Interviewer: An asparagine on one of the target's helices sits amid this site, with a glutamate a turn away. The target is a methylated-DNA--protein-cysteine methyltransferase from Microctonus, possibly just one domain: MVIKVFTMNLNEYNNAVNLSKFKIIYGIHSSPFGNCLIGVTDDQIAICHLWFFDNLSDVCLKIMEDEWPGIELIEDKSVTNEIIKSIFSDVDDNVSIFLKGTDFQINVWEALMNIPKGNTVTYSDVAGMIENPKAIRAVATAIASNRIGYLVPCHRVFPKNNSNTKFRWGVQRKFAMLNYEKATKVIN

The starting binder is a nanobody, numbered sequentially along its chain: QVQLQESGGGLVQAGDSLRLSCAASGRTASKYDMGWFRQAPGKEREFVAGIARSVDLTHYADFVKGRFTISRDNVKNTVYLQMNSLKPEDTAVYYCAAFGPGRLLSNLEKAAYWGQGTQVTVSS

Computed backbone of the complex, before any changes:
């Protein structure tokens, strides 16, 4: 699976929204990690939102609305079902993702995507990867703000002596993602 | 400011090996992460392999399937692509690219500098 990545910093994003042509297509599906809410951009069909949850789809939808204020959200499960198959099926399809954030957040999220499947790093390693080794707390905050679970691999980052690890979608799901990746790792 | 020079391309038979080199020069050349891309005729330029400077992590496109190995010599500011078990489908111009720290190595739009390319031709 090849992942194409589109990025917009907040200025670029605000300009695109002012043109009133940015919409999100969304759907709720099963995944290997429980229920998920997936959102894709309407122009590039690029994944901009991928959240995992057990219950309360209304809460998950509200969170998506808050992450994408003023954006028209259109439910279309037939479109999103094909994207879910590309992520989790045996089909070797390409997917696209869309990252919106500050320049710092985008740099952190890009650094995460350089961590291969089957590898883990520390928060200080990520700070080193962006050549900002003193910014460990800011890196952790940026990692926690990731909107695209699994594909932007915040689950591959741990604290030193990681007995107290955290994860936006639950610590059990963090380990489930790591185990899933070990079972599906392509040997290089 | 940074200049990239690829070498090592050529015409080979299927199953052969080649080693590509990319020498980086310039005042800040040692600060960049490095990657290899390729472009076959009529196709888009695609990611092959990348190497992150600070944590020495390597990343490969799925089509590589263990046939290629990226490495770097930090003293020479040179990145290598060892290509084994070459197939006719590997025929392309191979480009070296340099990236700012922590930028996504598979995203060609994030490359700060590009080399001129070296032709690799694999005959059946």
């Amino acid at each position: 699976m090849v992942i194409k990545v589109f990025t917009m910093n907040l200025n670029e994003y605000n300009n695109a929204v002012n043109l009133s042509k940015f919409k999100i297509i969304y759907g709720i599906h099963s995944s290997p990690f429980g229920n998920c809410l997936i959102g894709v951009t309407d122009d590039q069909i690029a994944i901009c939102h991928l959240w995992f949850f057990d219950n309360l789809s209304d809460v998950c939808l509200k969170i998506m609305e808050d992450e994408w204020p003023g954006i028209e959200l259109i439910e279309d499960k037939s479109v999103t079902n094909e994207i879910i198959k590309s992520i989790f099926s045996d089909v070797d399809d390409n997917v696209s993702i869309f990252l919106k954030g500050t320049d710092f957040q985008i740099n952190v999220w890009e650094a995460l995507m350089n961590i291969p499947k089957g590898n883990t790093v520390t928060y200080s390693d990520v700070a080193g990867m962006i050549e900002n080794p003193k910014a460990i707390r800011a890196v952790a905050t940026a990692i926690a703000s990731n909107r695209i679970g699994y594909l932007v691999p915040c689950h591959r980052v741990f604290p030193k002596n990681n007995s107290n690890t955290k994860f936006r979608w639950g610590v059990q799901r963090k380990f489930a993602m790591l185990n899933y990746e070990k079972a599906t790792k392509v040997i290089n | 400011q940074v200049q990239l020079q690829e070498s090592g391309g050529g015409l080979v038979q299927a199953g052969d090996s080649l080693r590509l080199s990319c020498a980086a020069s310039g005042r800040t050349a040692s600060k960049y992460d490095m990657g290899w891309f390729r472009q076959a005729p009529g196709k888009e330029r695609e990611f092959v392999a990348g190497i992150a400077r600070s944590v020495d992590l390597t990343h490969y496109a799925d089509f590589v399937k263990g046939r290629f190995t990226i490495s770097r010599d930090n003293v020479k500011n040179t990145v290598y692509l060892q290509m084994n078990s070459l197939k006719p489908e590997d025929t392309a111009v191979y480009y070296c690219a340099a990236f700012g720290p922590g930028r996504l190595l598979s995203n060609l739009e994030k490359a700060a500098y590009w080399g001129q390319g070296t032709q690799v031709t694999v005959s059946s």

How do they meet?

Designer: Every structure and binding change here is a computational prediction, not an observation. That asparagine, the target's Asn114, hydrogen-bonds to the backbone of CDR3 residues Arg103 and Leu105. The binder's Arg103 and Lys110 form salt bridges with the target's Glu110, while CDR2 rests against the target's Pro116 and Met129.

Interviewer: In the first trial, do G102W, L104M and L105N make a worse binder than the starting sequence?

Designer: Yes, it is predicted to bind far worse, with no reliable pose. In the parent sequence, Gly102 makes backbone hydrogen bonds with the target's Ala111 and Met129, Leu104 touches Val5, Glu110 and Met113, and Leu105 lies against Asn114. Tryptophan may not fit where glycine approaches so closely, but any of the substitutions could contribute.

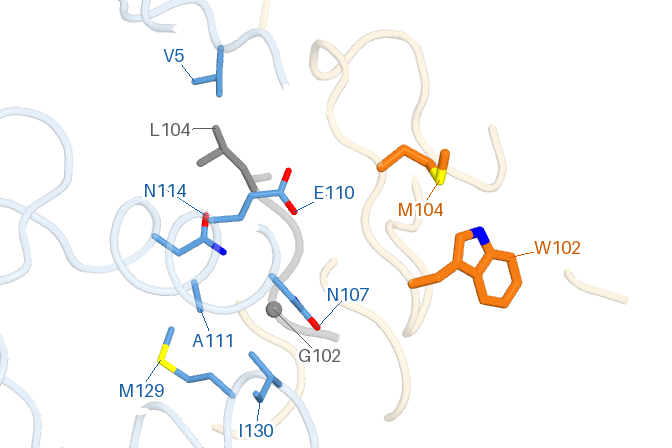
G102W and L104M laid onto the earlier pose near the target's Glu110, Ala111 and Met129, with old side chains gray, new ones orange and target residues blue. Here and below, any dashes link polar atoms that lie close in one sampled model; the text follows the consensus of the predictions, so the two can differ.

Interviewer: Gain, loss or no change from S54Y, R103Y and N107H?

Designer: A large predicted loss, and the complex is too uncertain to interpret. Tyrosine cannot reproduce Arg103's salt bridge with the target's Glu110. The binder also gives up Asn107, which bonds to the target's Val5 backbone, and gains bulk at position 54, where serine grazes Gly128 and Met129.

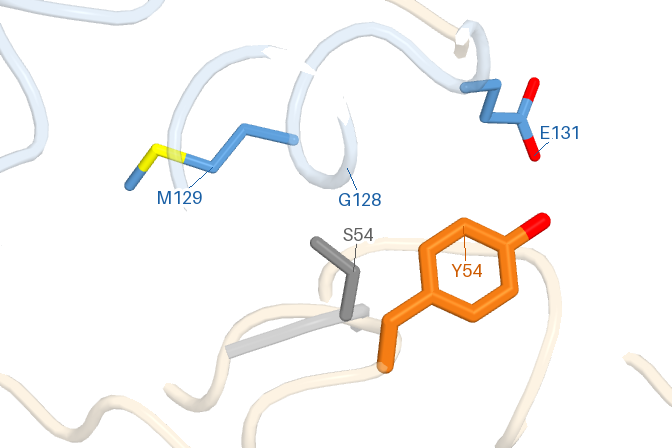
S54Y beside the target's Gly128, Met129 and Glu131.

Interviewer: Is the effect of G100R, R103K and K110R on affinity enhancing, neutral or detrimental?

Designer: Enhancing, in the model, so this becomes the parent sequence. Both CDR3 charge swaps preserve salt bridges to the target's Glu110, while Arg100 finds no lasting partner. The binder's Ser54 and Leu104 gain hydrogen bonds with Gly128 and Glu110, though others, including one to Thr7, disappear. No single substitution can take the credit.

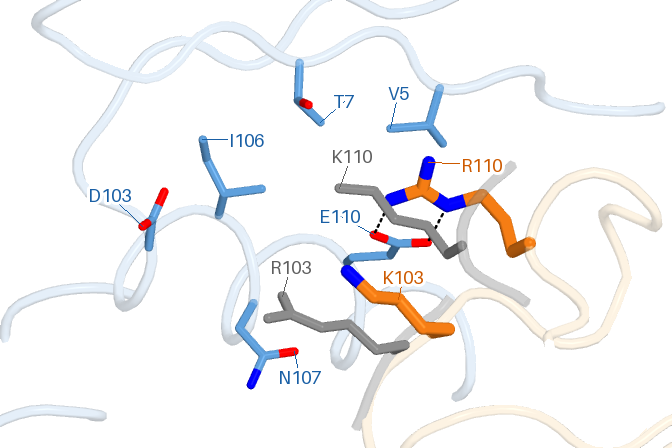
R103K and K110R near the target's Thr7, Asn107 and Glu110.

Interviewer: In what direction, if any, would T58V, H59S and G102V move binding?

Designer: Sharply downward, by prediction, with no dependable pose. In the parent's CDR2, His59 leans on the target's Pro116 and Thr58 brushes it. Serine may be too short to keep that contact, and branched valine may disturb Gly102's backbone bonds.

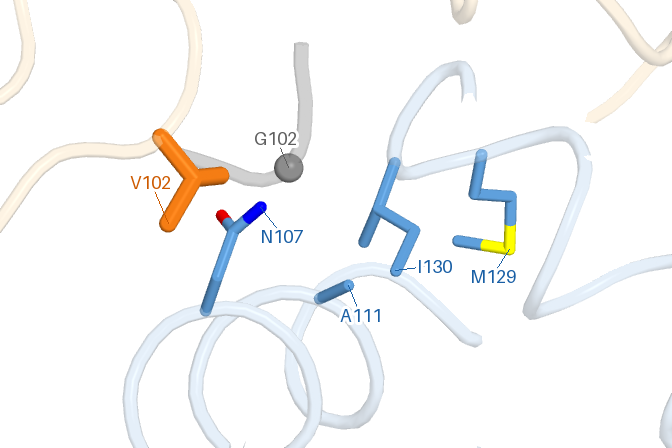
G102V laid onto the earlier pose by the target's Ala111, Met129 and Ile130.

Interviewer: Does K103T leave a worse binder than the parent sequence?

Designer: Yes, its modelled binding is far worse. Threonine keeps the backbone bond to the target's Asn114 but loses lysine's packing and salt bridge with Glu110. As a lone substitution, it suggests that this position needs length and positive charge.

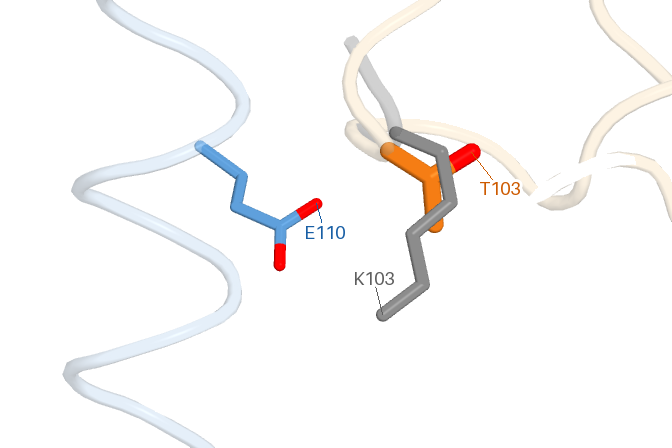
K103T beside the target's Glu110.

Interviewer: Gain, loss or no change from K31P, S54F and L104E?

Designer: A heavy computed loss, without a trustworthy pose. Glutamate puts a negative charge where Leu104 touches the target's Glu110 and Met113, which plausibly causes repulsion. Phenylalanine may crowd Ser54's approach to Gly128 and Met129, and proline constrains CDR1 where Lys31 skims Glu131.

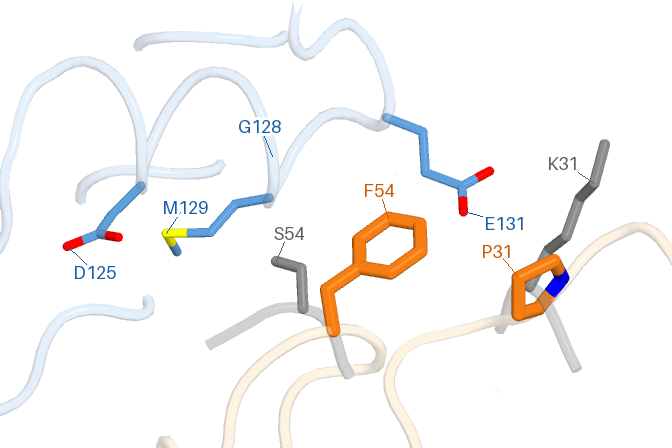
S54F and K31P laid onto the earlier pose near the target's Gly128, Met129 and Glu131.

Interviewer: How would you classify R53T, L57M and P101V?

Designer: Strongly detrimental in the prediction, and no clear binding arrangement emerges. In the parent, Arg53 forms a salt bridge with the target's Glu131, Leu57 covers Ile115 and Pro116, and Pro101 meets Ile130 and Glu131. Losing the charge or proline's rigidity could matter, but their effects are entangled.

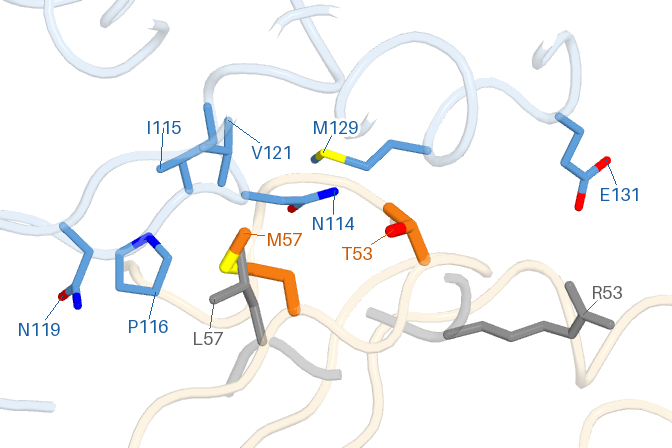
L57M and R53T near the target's Ile115, Pro116 and Glu131.

Interviewer: Which way would P101T, G102M and N107R move binding?

Designer: Far downward, the model says, with the pose unresolved. The binder's Asn107 only grazes the target's Ile3, Lys4 and Val5, so it has little contact to lose. Replacing both Pro101 and Gly102 may reshape the stretch of CDR3 that fits against Ala111, Met129 and Ile130.

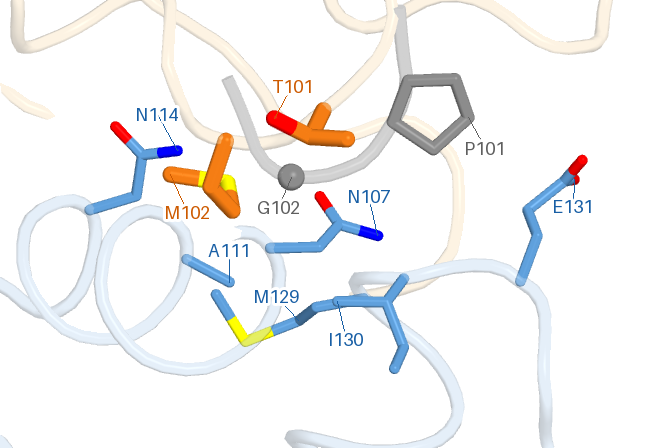
P101T and G102M laid onto the earlier pose by the target's Ala111, Met129 and Ile130.

Interviewer: Is the binder worse after S106T?

Designer: No, it is predicted to bind better, and the substitution is carried forward. Neither side chain at this CDR3 position steadily touches the target. Elsewhere, the binder's Leu57 gains contact with Asn119 and Ser54 loses its bond to Gly128. These contacts do not readily explain the improvement.

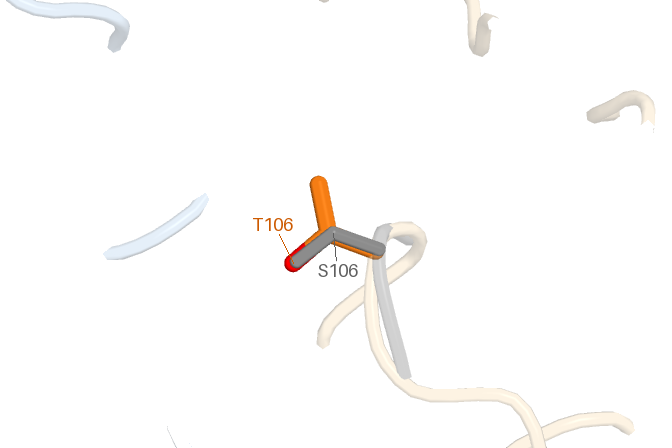
S106T, with no target residue close enough to draw.

Interviewer: Gain, loss or no change from A52L, R53M and N107L?

Designer: A predicted gain, giving a new parent sequence. In CDR2, Leu52 reaches the target's Asn114, which alanine does not. Leu107 settles against the target's Ile3 and Val5, a greasy strand-side patch that should suit leucine. Position 53 has no steady contact in either parent or variant, while the binder's Lys31 gains a salt bridge with Glu131. The added packing may help, though neither leucine is tested alone.

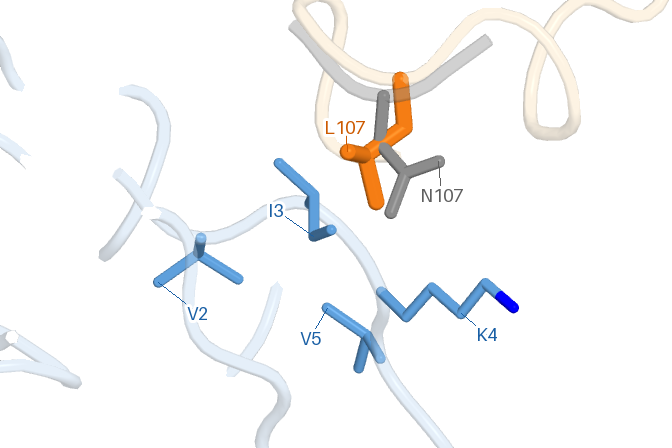
N107L beside the target's Ile3, Lys4 and Val5.

Interviewer: Are K31N, L52S and L104Y enhancing, neutral or detrimental?

Designer: Severely detrimental, as computed, with no credible pose. Asparagine cannot keep Lys31's salt bridge to the target's Glu131, and serine lacks Leu52's reach toward Asn114. Tyrosine may also be too large for Leu104's place among Glu110, Met113 and Asn114.

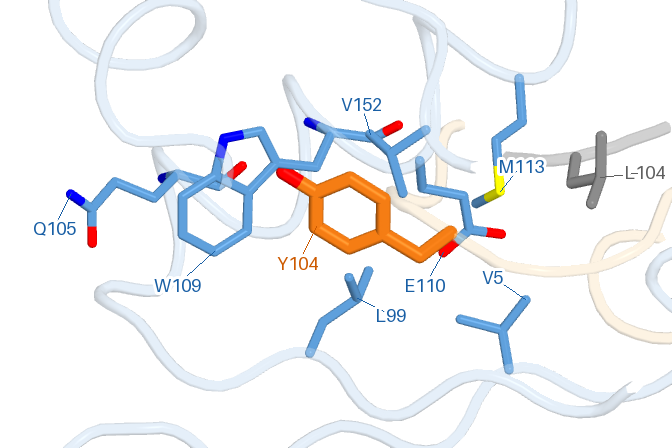
L104Y laid onto the earlier pose near the target's Val5, Glu110 and Met113.

Interviewer: In what direction would R110H move binding?

Designer: Steeply downward, in the prediction. The binder's Arg110 bonds to the target's Val5 backbone and forms a salt bridge with Glu110. Histidine, shorter and mostly uncharged, hardly reaches that glutamate. The binder's Lys31 also loses Glu131 and Pro101 loses Ile130, suggesting that arginine steadies the wider interface.

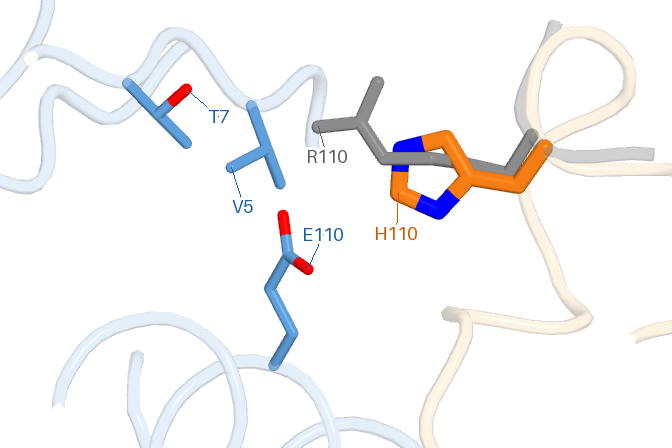
R110H near the target's Val5, Thr7 and Glu110.

Interviewer: Do S54T, P101I and L107V make a worse binder than the parent sequence?

Designer: Yes, far worse by prediction. Thr54 touches the target's Gly128 but lacks serine's bond to the Met129 backbone. Ile101 trades Ile130 for Met129, and the shorter Val107 keeps Ile3 but misses Val5. The binder's Gly102 also loses its bond to Ala111, and Lys31 its salt bridge. Even modest changes in shape seem to loosen the fit.

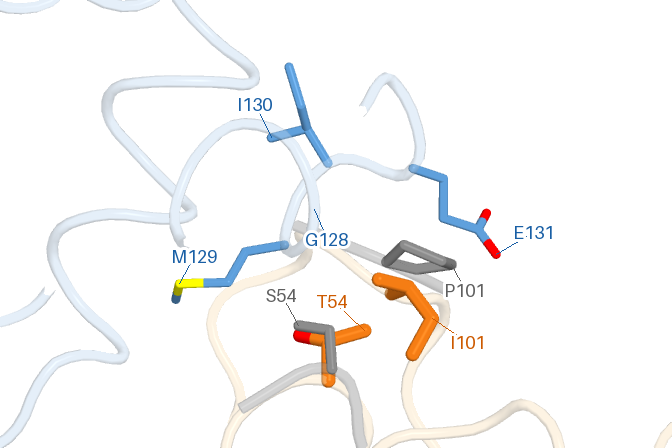
P101I and S54T near the target's Gly128, Met129, Ile130 and Glu131.

Interviewer: Gain, loss or no change from L105Y?

Designer: A modelled loss, though not a drastic one. Tyrosine keeps leucine's backbone bond to the target's Asn114 and adds packing and a hydrogen bond there. The binder's Leu52 gains Met129, but Val55 loses it, and Pro101 and Lys31 lose packing on Ile130 and Glu131. The ring may improve its local contact at the expense of the overall fit.

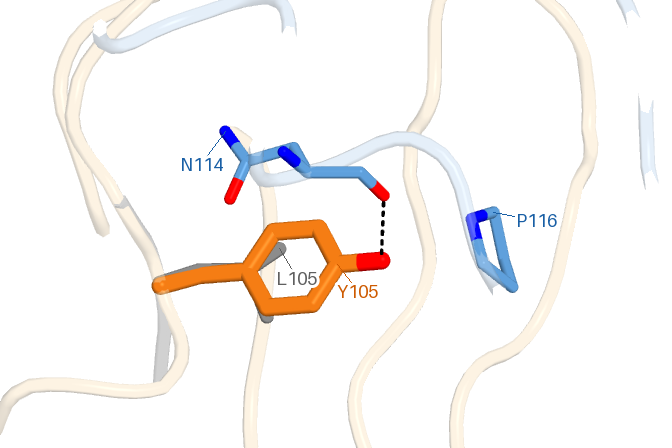
L105Y beside the target's Asn114 and Pro116.

Interviewer: How would you classify G102V, L104M and R110G?

Designer: Highly detrimental to predicted affinity. Val102 touches the target's Asn107, Ala111 and Ile130 and bonds to Asn114, but glycine's backbone bonds with Ala111 and Met129 vanish. Met104 retains only Met113, and Gly110 gives up arginine's hold on Val5 and Glu110. The new contacts apparently cannot replace those lost.

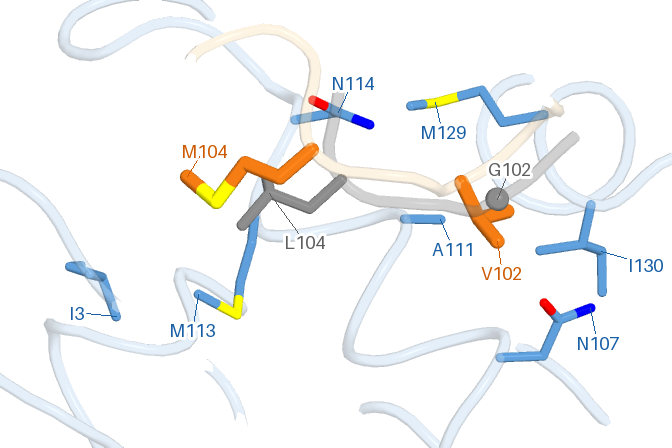
G102V and L104M near the target's Ala111, Met113, Asn114 and Met129.

Interviewer: Where would G102S, L104S and L105F move binding?

Designer: A long way down, according to the model, which finds no convincing pose. Serine removes much of the nonpolar surface that Leu104 offers the target's Met113. Even a small side chain may hinder Gly102's close approach, and phenylalanine adds bulk beside Asn114.

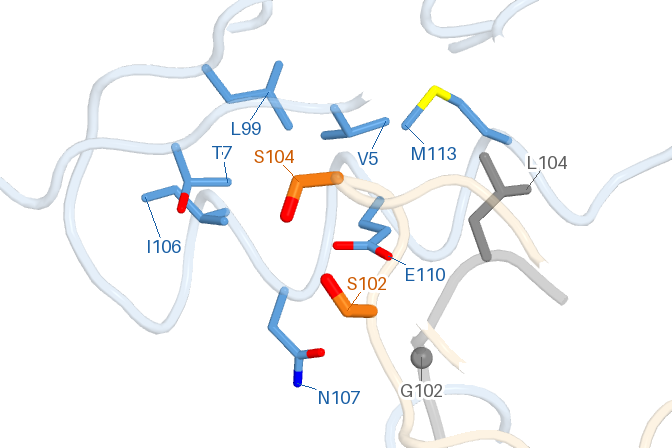
L104S and G102S laid onto the earlier pose near the target's Asn107, Glu110 and Met113.

Interviewer: Is the binder worse after L57S, T58Y and G102E?

Designer: Yes, it is expected to bind far worse, and its placement is uncertain. Serine shortens the side chain covering the target's Pro116 and Asn119, while tyrosine enlarges one that only brushes Pro116. Glutamate brings bulk and charge to Gly102's tight spot by Ala111 and Met129.

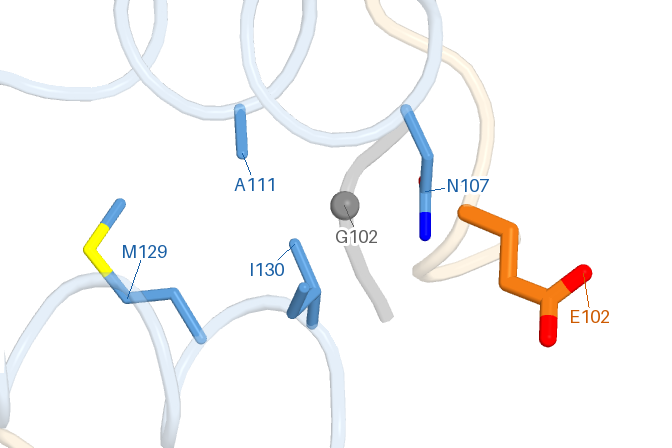
G102E laid onto the earlier pose by the target's Ala111, Met129 and Ile130.

Interviewer: Which design comes out best overall?

Designer: The one carrying A52L, R53M, G100R, R103K, S106T, N107L and K110R. It is predicted to bind far better than the start, with a confidently modelled interface: QVQLQESGGGLVQAGDSLRLSCAASGRTASKYDMGWFRQAPGKEREFVAGILMSVDLTHYADFVKGRFTISRDNVKNTVYLQMNSLKPEDTAVYYCAAFRPGKLLTLLERAAYWGQGTQVTVSS

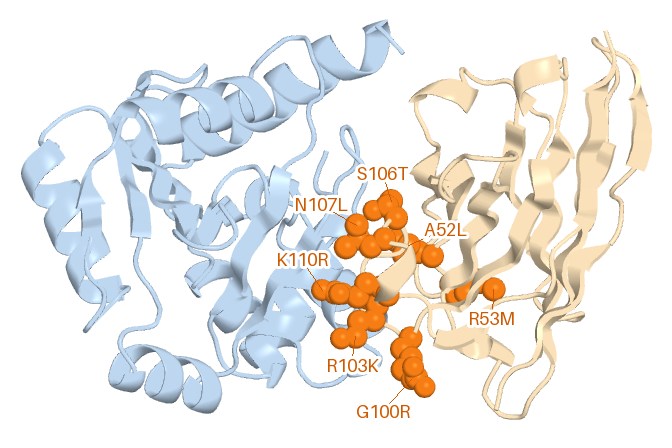
The final complex, with the target pale blue, the binder pale orange and side chains that differ from the start as orange spheres.

Interviewer: What does this target want from a binder?

Designer: The predictions favor a CDR3 backbone that hydrogen-bonds to the target's Ala111, Asn114 and Met129. Binder positions 101 and 102 appear to suit proline and glycine. Every variant replacing either fares far worse, though always alongside other substitutions.

They also favor long, positive side chains near the target's Glu110: arginine at binder position 110 and lysine at 103, although that lysine's salt bridge is absent from the final model. The binder's Lys31 supplies another positive charge for Glu131.

For packing, they favor leucines: 52 against the target's Asn114, 57 against Pro116, 104 against Met113, and 107 against Ile3 and Val5. Serine at 54 suits the Met129 backbone. They argue against shortening and neutralizing binder positions 103 or 110, against tyrosine at 105 and, less directly, against any side chain at 102 or a charged, tiny or bulky one at 104.